Scientist: The target is a type III secretion system effector protein from Enterobacterales.

Target sequence: MKDAYESVRKTKHGKEMIDKLESSNHTYIFREPRKGMEHTCYDPTEFIFYIEKDSDHTSCQSQGKDKACKMTPTPLSVVIAHEMGHAMGEKDDDPGHMNNVKKYENPVRKEMGIPDRMKY

Starting binder: QLYEVFTVNQEVLRPTEELGEDSENPMELEVLRKGDRLIIILRKGGEEVLFDQTSINANVEEIVRKVEGIDEEERERLREALEEVLRELRRQQ

A model of the two together, with the target as the first chain:
Amino acid sequence: MKDAYESVRKTKHGKEMIDKLESSNHTYIFREPRKGMEHTCYDPTEFIFYIEKDSDHTSCQSQGKDKACKMTPTPLSVVIAHEMGHAMGEKDDDPGHMNNVKKYENPVRKEMGIPDRMKY
Amino acid sequence: QLYEVFTVNQEVLRPTEELGEDSENPMELEVLRKGDRLIIILRKGGEEVLFDQTSINANVEEIVRKVEGIDEEERERLREALEEVLRELRRQQ
């Protein structure tokens, strides 16, 4: 988990998010989900990122122009970047739930040489 | 003030320590520190039985009382371990 977090820091957009977390008065925590907890998520009341380290995360990844996106394994670093976007204020309450992906996840993907995520 | 917390199975910021003699269901304590903040993690038989955010000035009895699924001998061993950890951390200030 720490190596994935540090990979996000190596990107410009990731470093901007991490710098905000580190300068905050809140203590942010990355950990695995508790027993019985459903999924990777961010708890804004306790400032905890629950990350399913060993789960097969997938997302519909761009295959270029005029091709449907393909469900593809998501690197843990990209999963972490997405959840950090929730801490930046992007809740999944917009229609289609793509605001966090477009604003915080895809810029990190681009810097990592990973194709854009096309669907929530 | 960002902490990183790992699964007990991979990476620790502070040493994990087995408490007691039960090799079937070992009780493992991990304490993470950032300044005056502590995260106390207790696992028994690979299952998390405590995850507590607190400080180096914490009341050990309040922490120990929260733990479920351990017997009184295990609870006493946890108390002794936490008192030792907090004593050492306070001495380093």

Colleague: Every structure and outcome here comes from a prediction model, with no binding measured.

Scientist: The first mutant is F51Y, in the binder's fifth strand. Is it likely to gain or lose affinity?

Colleague: The starting design has no reliable placement on the target, so F51 has no known partners. The mutant is predicted to lose affinity. It can't be placed either, which leaves the comparison uncertain and the added hydroxyl's role unclear.

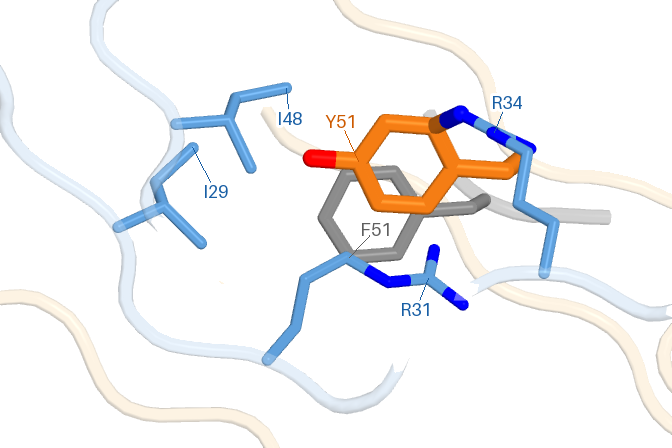
Binder swap F51Y near target I29, R31, R34 and I48, with the old side chain gray, the new one orange and target residues blue. Throughout, dashed lines are the polar contacts of just the one model drawn; the description keeps to bonds found in a majority of the models.

Scientist: With V5W and Q10Y, both in a binder loop, is binding predicted to be less or more avid?

Colleague: Neither original residue has contacts I can trust. Less avid, the model suggests. Even with two added aromatic side chains, the binding position stays unresolved, so I can't say why.

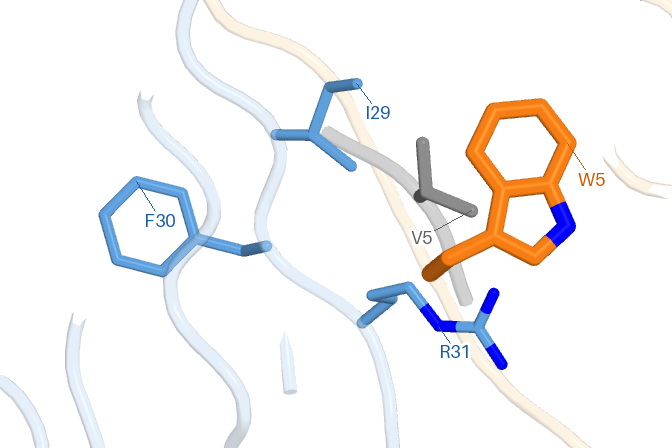
Binder swap V5W beside target I29, F30 and R31.

Scientist: Q53H, in the fifth strand: good idea or bad idea?

Colleague: Q53's partners are also unknown. Bad idea for predicted binding, though again neither design docks convincingly, and no contacts explain the difference.

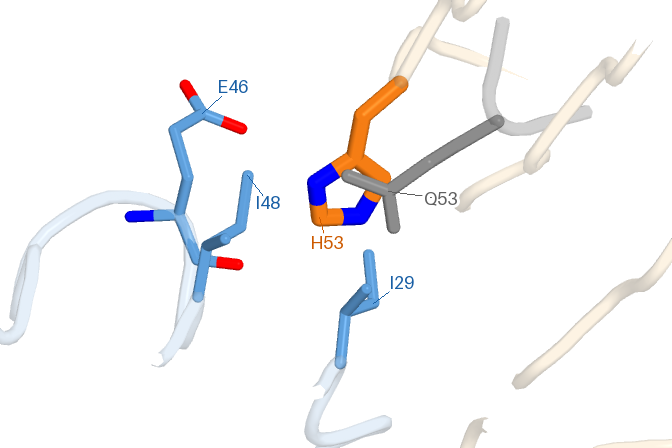
Binder swap Q53H beside target I29, E46 and I48.

Scientist: Does a mutant with Y3N in a loop and F51P in the strand hold on as well as before?

Colleague: Neither aromatic ring has an established contact yet. No, it is expected to hold less well, with the same doubt over placement. Proline lacks the backbone NH used in strand pairing, but that is only a possible cause. The starting design remains the incumbent.

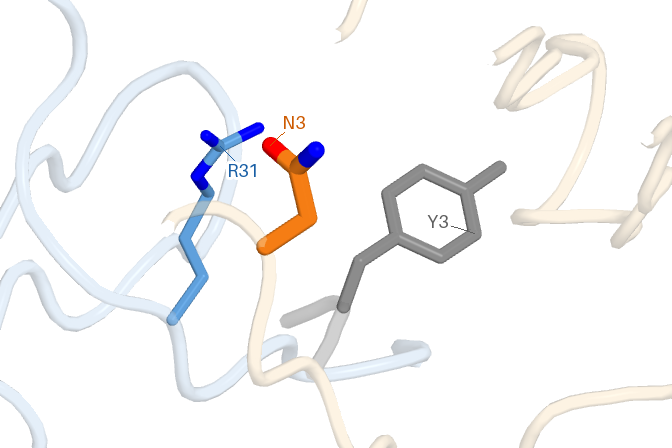
Binder swap Y3N near target R31, with the old binder laid onto the new pose.

Scientist: Assess R14M, in a loop, with R37Y, in the fourth strand. Gain or loss?

Colleague: Both arginines lack known partners. A gain in affinity is predicted, and this becomes the incumbent. The binder now settles on the target, with Y37 against target T27, while M14 makes no lasting contact. The ring's packing may help, as might shedding two positive charges, but the swaps can't be separated.

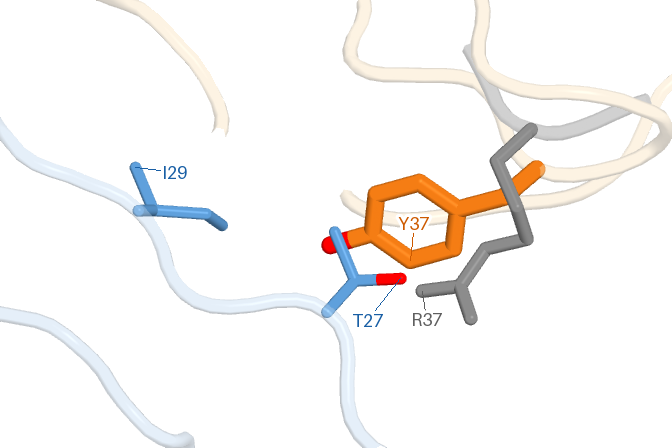
Binder swap R37Y beside target T27 and I29.

Scientist: Is E4Q with F51Y expected to bind less or more avidly than that incumbent?

Colleague: Binder E4, in a loop, hydrogen-bonds to the backbone of target M1 and K2, rests on M1 and forms a salt bridge with target K53. Its own backbone bonds to target E32. Binder F51 lies against target R31. The prediction is far less avid binding, and the placement becomes unreliable. Glutamine can't form a salt bridge, which could matter, though the tyrosine may contribute too.

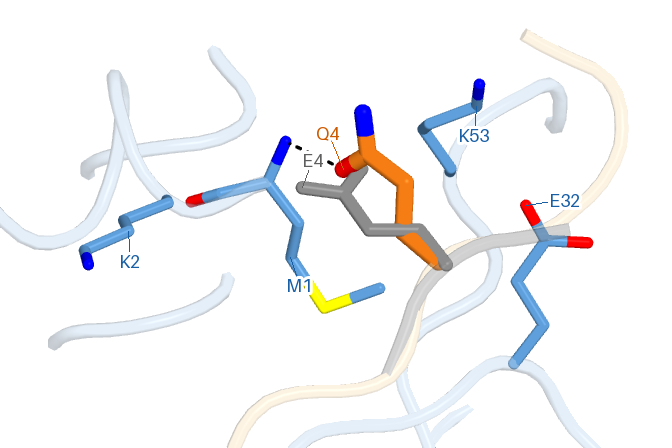
Binder swap E4Q among target M1, K2, E32 and K53.

Scientist: Y3K with F51T: good idea or bad?

Colleague: Binder Y3 only grazes target R31 and E32, while F51 leans on R31. Bad idea: predicted binding drops sharply, and no dependable pose remains. Plausibly, threonine can't replace a flat ring against arginine, or the lysine brings an unwelcome positive charge near it.

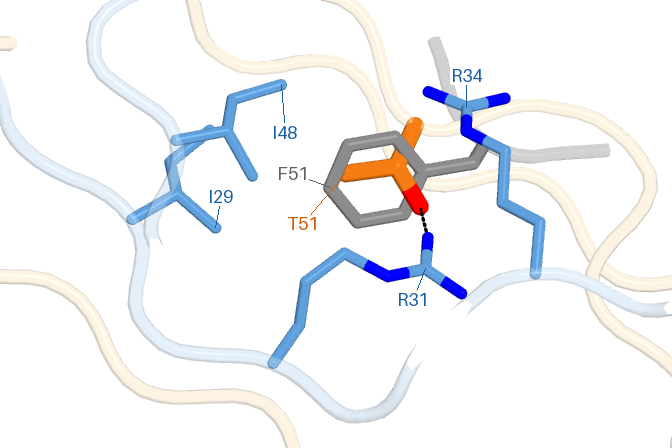
Binder swap F51T near target I29, R31, R34 and I48.

Scientist: With T7L in the loop and Y37H in the fourth strand, does it hold on as well?

Colleague: Both old residues rest against target T27. Yes, and even better, according to the model, so both swaps carry forward. L7 covers T27 and reaches target I29, and H37 hydrogen-bonds to T27. Binder K34 also gains contact with T27 and a hydrogen bond to the target's H26 backbone. Leucine probably suits the greasy I29 and histidine the threonine's hydroxyl, but neither earns the credit alone.

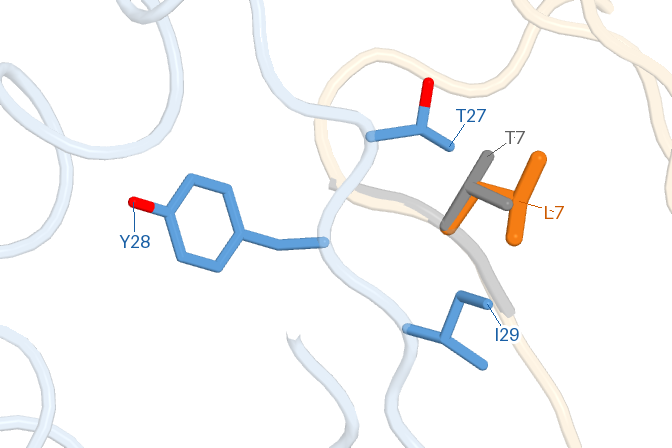
Binder swap T7L beside target T27, Y28 and I29.

Scientist: Is K34R, in the binder's third strand, likely to gain or lose affinity?

Colleague: The lysine has that H26 backbone bond and the packing on T27. Likely to gain, by the prediction, making this the incumbent. Binder R34 hydrogen-bonds to the backbone of target E22, S24 and H26, and both bonds to and rests on T27. Binder H37 now packs against T27 too, although binder N9 loses its bond to the E22 backbone. Arginine offers several hydrogen-bond donors across a broad tip, which probably suits the backbone carbonyls where this target helix runs into a loop.

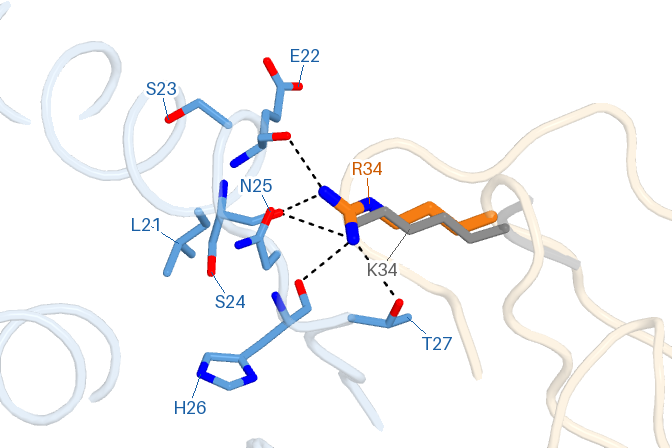
Binder swap K34R beside the target stretch from L21 to T27.

Scientist: Would V5L bind less or more avidly in the model?

Colleague: Binder V5 sits against target R31. Less avidly, it predicts. Leucine still touches R31, and new contacts form: binder N9 with the E22 backbone, F51 with target R34, and Q53 with the target's E46 backbone. But binder R34 loses its hydrogen bond to T27. The larger side chain may nudge the binder into a poorer fit.

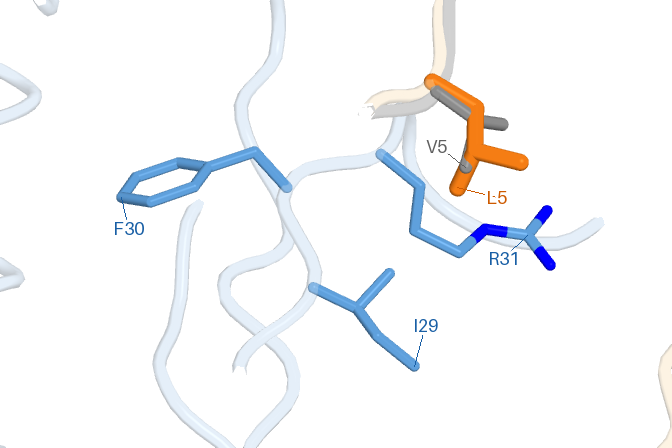
Binder swap V5L beside target I29, F30 and R31.

Scientist: V5I with F51Y: good idea or bad?

Colleague: V5 touches target R31, and F51 now spans target I29 and R31. Bad idea; computed binding drops. I5 reaches both I29 and R31, while Y51 leaves I29 and lies on target R31 and R34. Binder Q53 also comes off I29. Poorer coverage of I29 by the binder's strand may be the cost, from either swap.

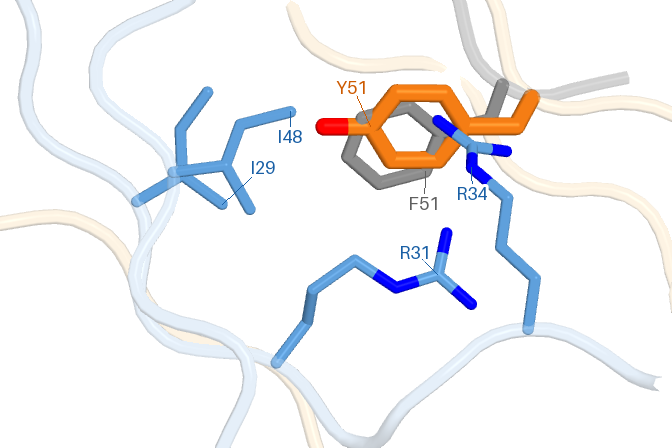
Binder swap F51Y among target I29, R31, R34 and I48.

Scientist: Does V5R still hold on as well as the incumbent?

Colleague: It replaces the same valine against target R31. No, the predicted hold is much weaker. R5 still touches R31, but binder E4 loses its backbone bond to E32, and binder R34 loses its E22 backbone bond and its packing on T27. Meanwhile, binder N9 gains bonds to the backbone of target L21 and H26, and F51 touches target R34. Extra bulk and a positive charge beside R31 probably disturb the fit.

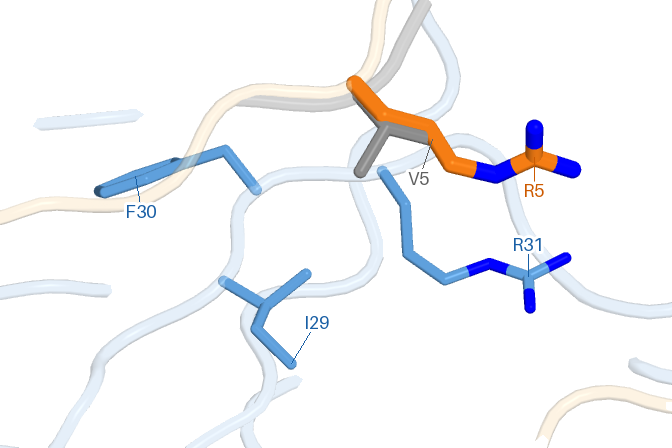
Binder swap V5R beside target I29, F30 and R31.

Scientist: Assess E48K, in the fifth strand. Gain or loss?

Colleague: Binder E48 forms salt bridges with target R31 and R34. A large loss of affinity is predicted, and the binder no longer docks reliably. Reversing the charge most likely turns attraction to both arginines into repulsion.

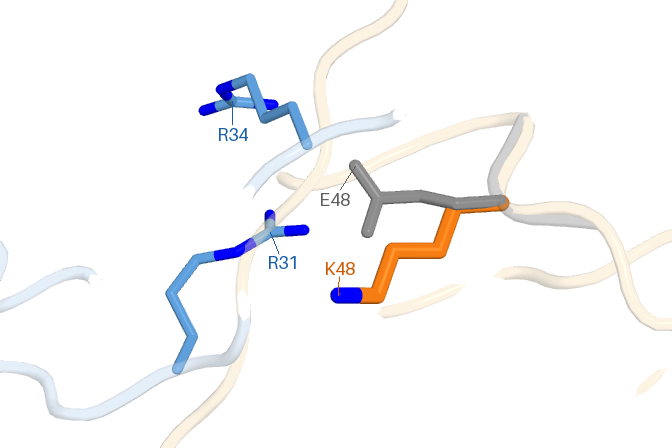
Binder swap E48K near target R31 and R34, with the mutant laid onto the earlier design's pose.

Scientist: With E4S and V8A, both in the loop, is predicted binding less or more avid?

Colleague: Binder E4 bonds to the backbone of target M1 and K2, rests on M1, and bonds through its backbone to E32. V8 nestles among target Y5, L21, E22, Y28 and F30, with a main-chain bond to Y28. Far less avid, says the model. S4 and A8 keep only their main-chain bonds, to E32 and Y28, though F51 gains contact with target R34. The short side chains apparently give up both the hold on the target's N-terminus and the filling of a largely hydrophobic pocket. I can't say which costs more.

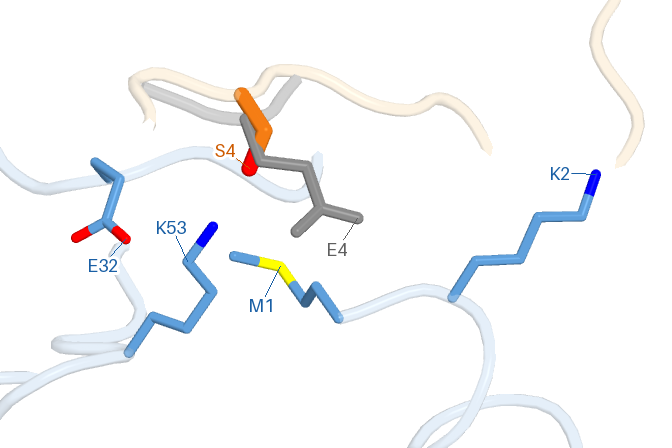
Binder swap E4S among target M1, K2, E32 and K53.

Scientist: V5T: good idea or bad?

Colleague: The valine's contact is still target R31. Good idea; predicted affinity rises, and this becomes the incumbent. T5 rests on R31 just as valine does, so the contacts don't explain the gain. Threonine keeps valine's compact, branched shape, and its hydroxyl may be more comfortable beside a charged residue.

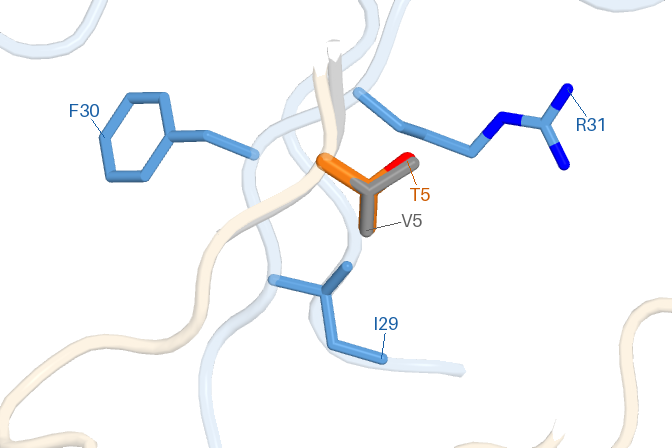
Binder swap V5T beside target I29, F30 and R31.

Scientist: Does F51Y with Q53R hold on as well as that?

Colleague: Binder F51 lies on target I29 and R31, while Q53 touches I29 and hydrogen-bonds to target E46. No, it is predicted to hold far less well. Y51 leaves R31 and lies on target I29, R34 and I48. R53 comes off I29 and bonds to the backbone of target T27 and E46, and binder T5 gains contact with I29. The new bonds seem not to repay the disrupted packing, but either swap could be responsible.

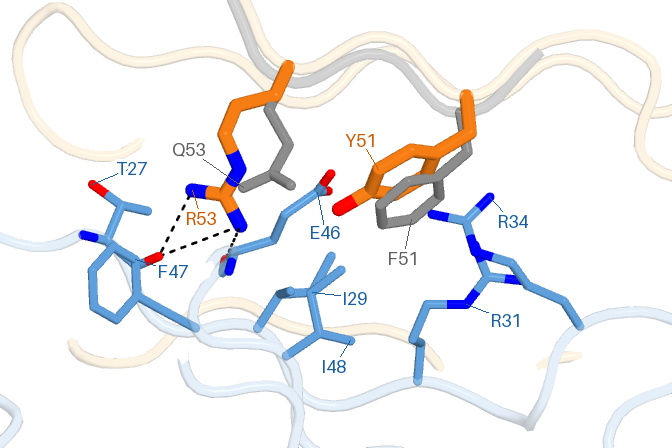
Binder swaps F51Y and Q53R among target T27, I29, R31, R34, E46, F47 and I48.

Scientist: Which design comes out best overall?

Colleague: The one carrying V5T, T7L, R14M, K34R and R37H. It is predicted to bind far better than the start, with a confidently modelled interface.

Final binder: QLYETFLVNQEVLMPTEELGEDSENPMELEVLRRGDHLIIILRKGGEEVLFDQTSINANVEEIVRKVEGIDEEERERLREALEEVLRELRRQQ

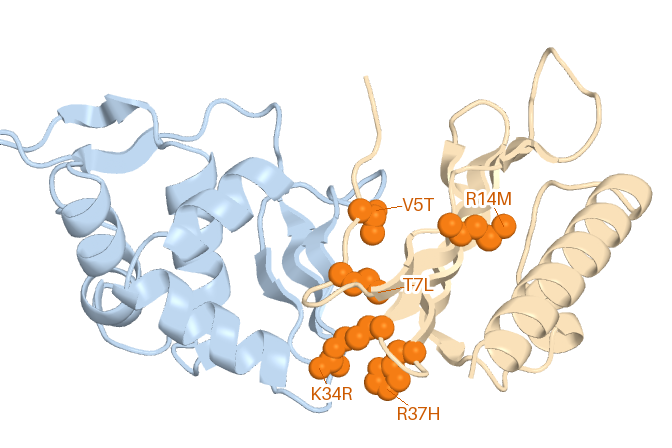
The whole final complex, with the target pale blue, the binder pale orange and side chains that differ from the start as orange spheres.

Scientist: So what does this target want from a binder?

Colleague: The predictions favor a binder loop lying along the target's strand, with F6 and V8 pairing backbones with target F30 and Y28. Both supply hydrophobic side chains: F6 against target M1, K2, Y5 and F30, and V8 in the neighboring pocket. Binder L7, I39, F51 and Q53 cover target I29, with F51 also on R31.

Around that core, they favor arginine at binder position 34 for the target's E22, S24 and H26 backbone, and histidine at 37 for T27. Glutamate suits position 48, facing target R31 and R34, and position 4, facing the target's N-terminus and K53. Position 5 does best small, with threonine ahead of valine.

The predictions argue against bulk at 5, positive charge at 5 or 48, and shrinking 4 and 8 together. Keeping phenylalanine at 51 also looks safest, though its replacements all come with another swap or without a reliable pose.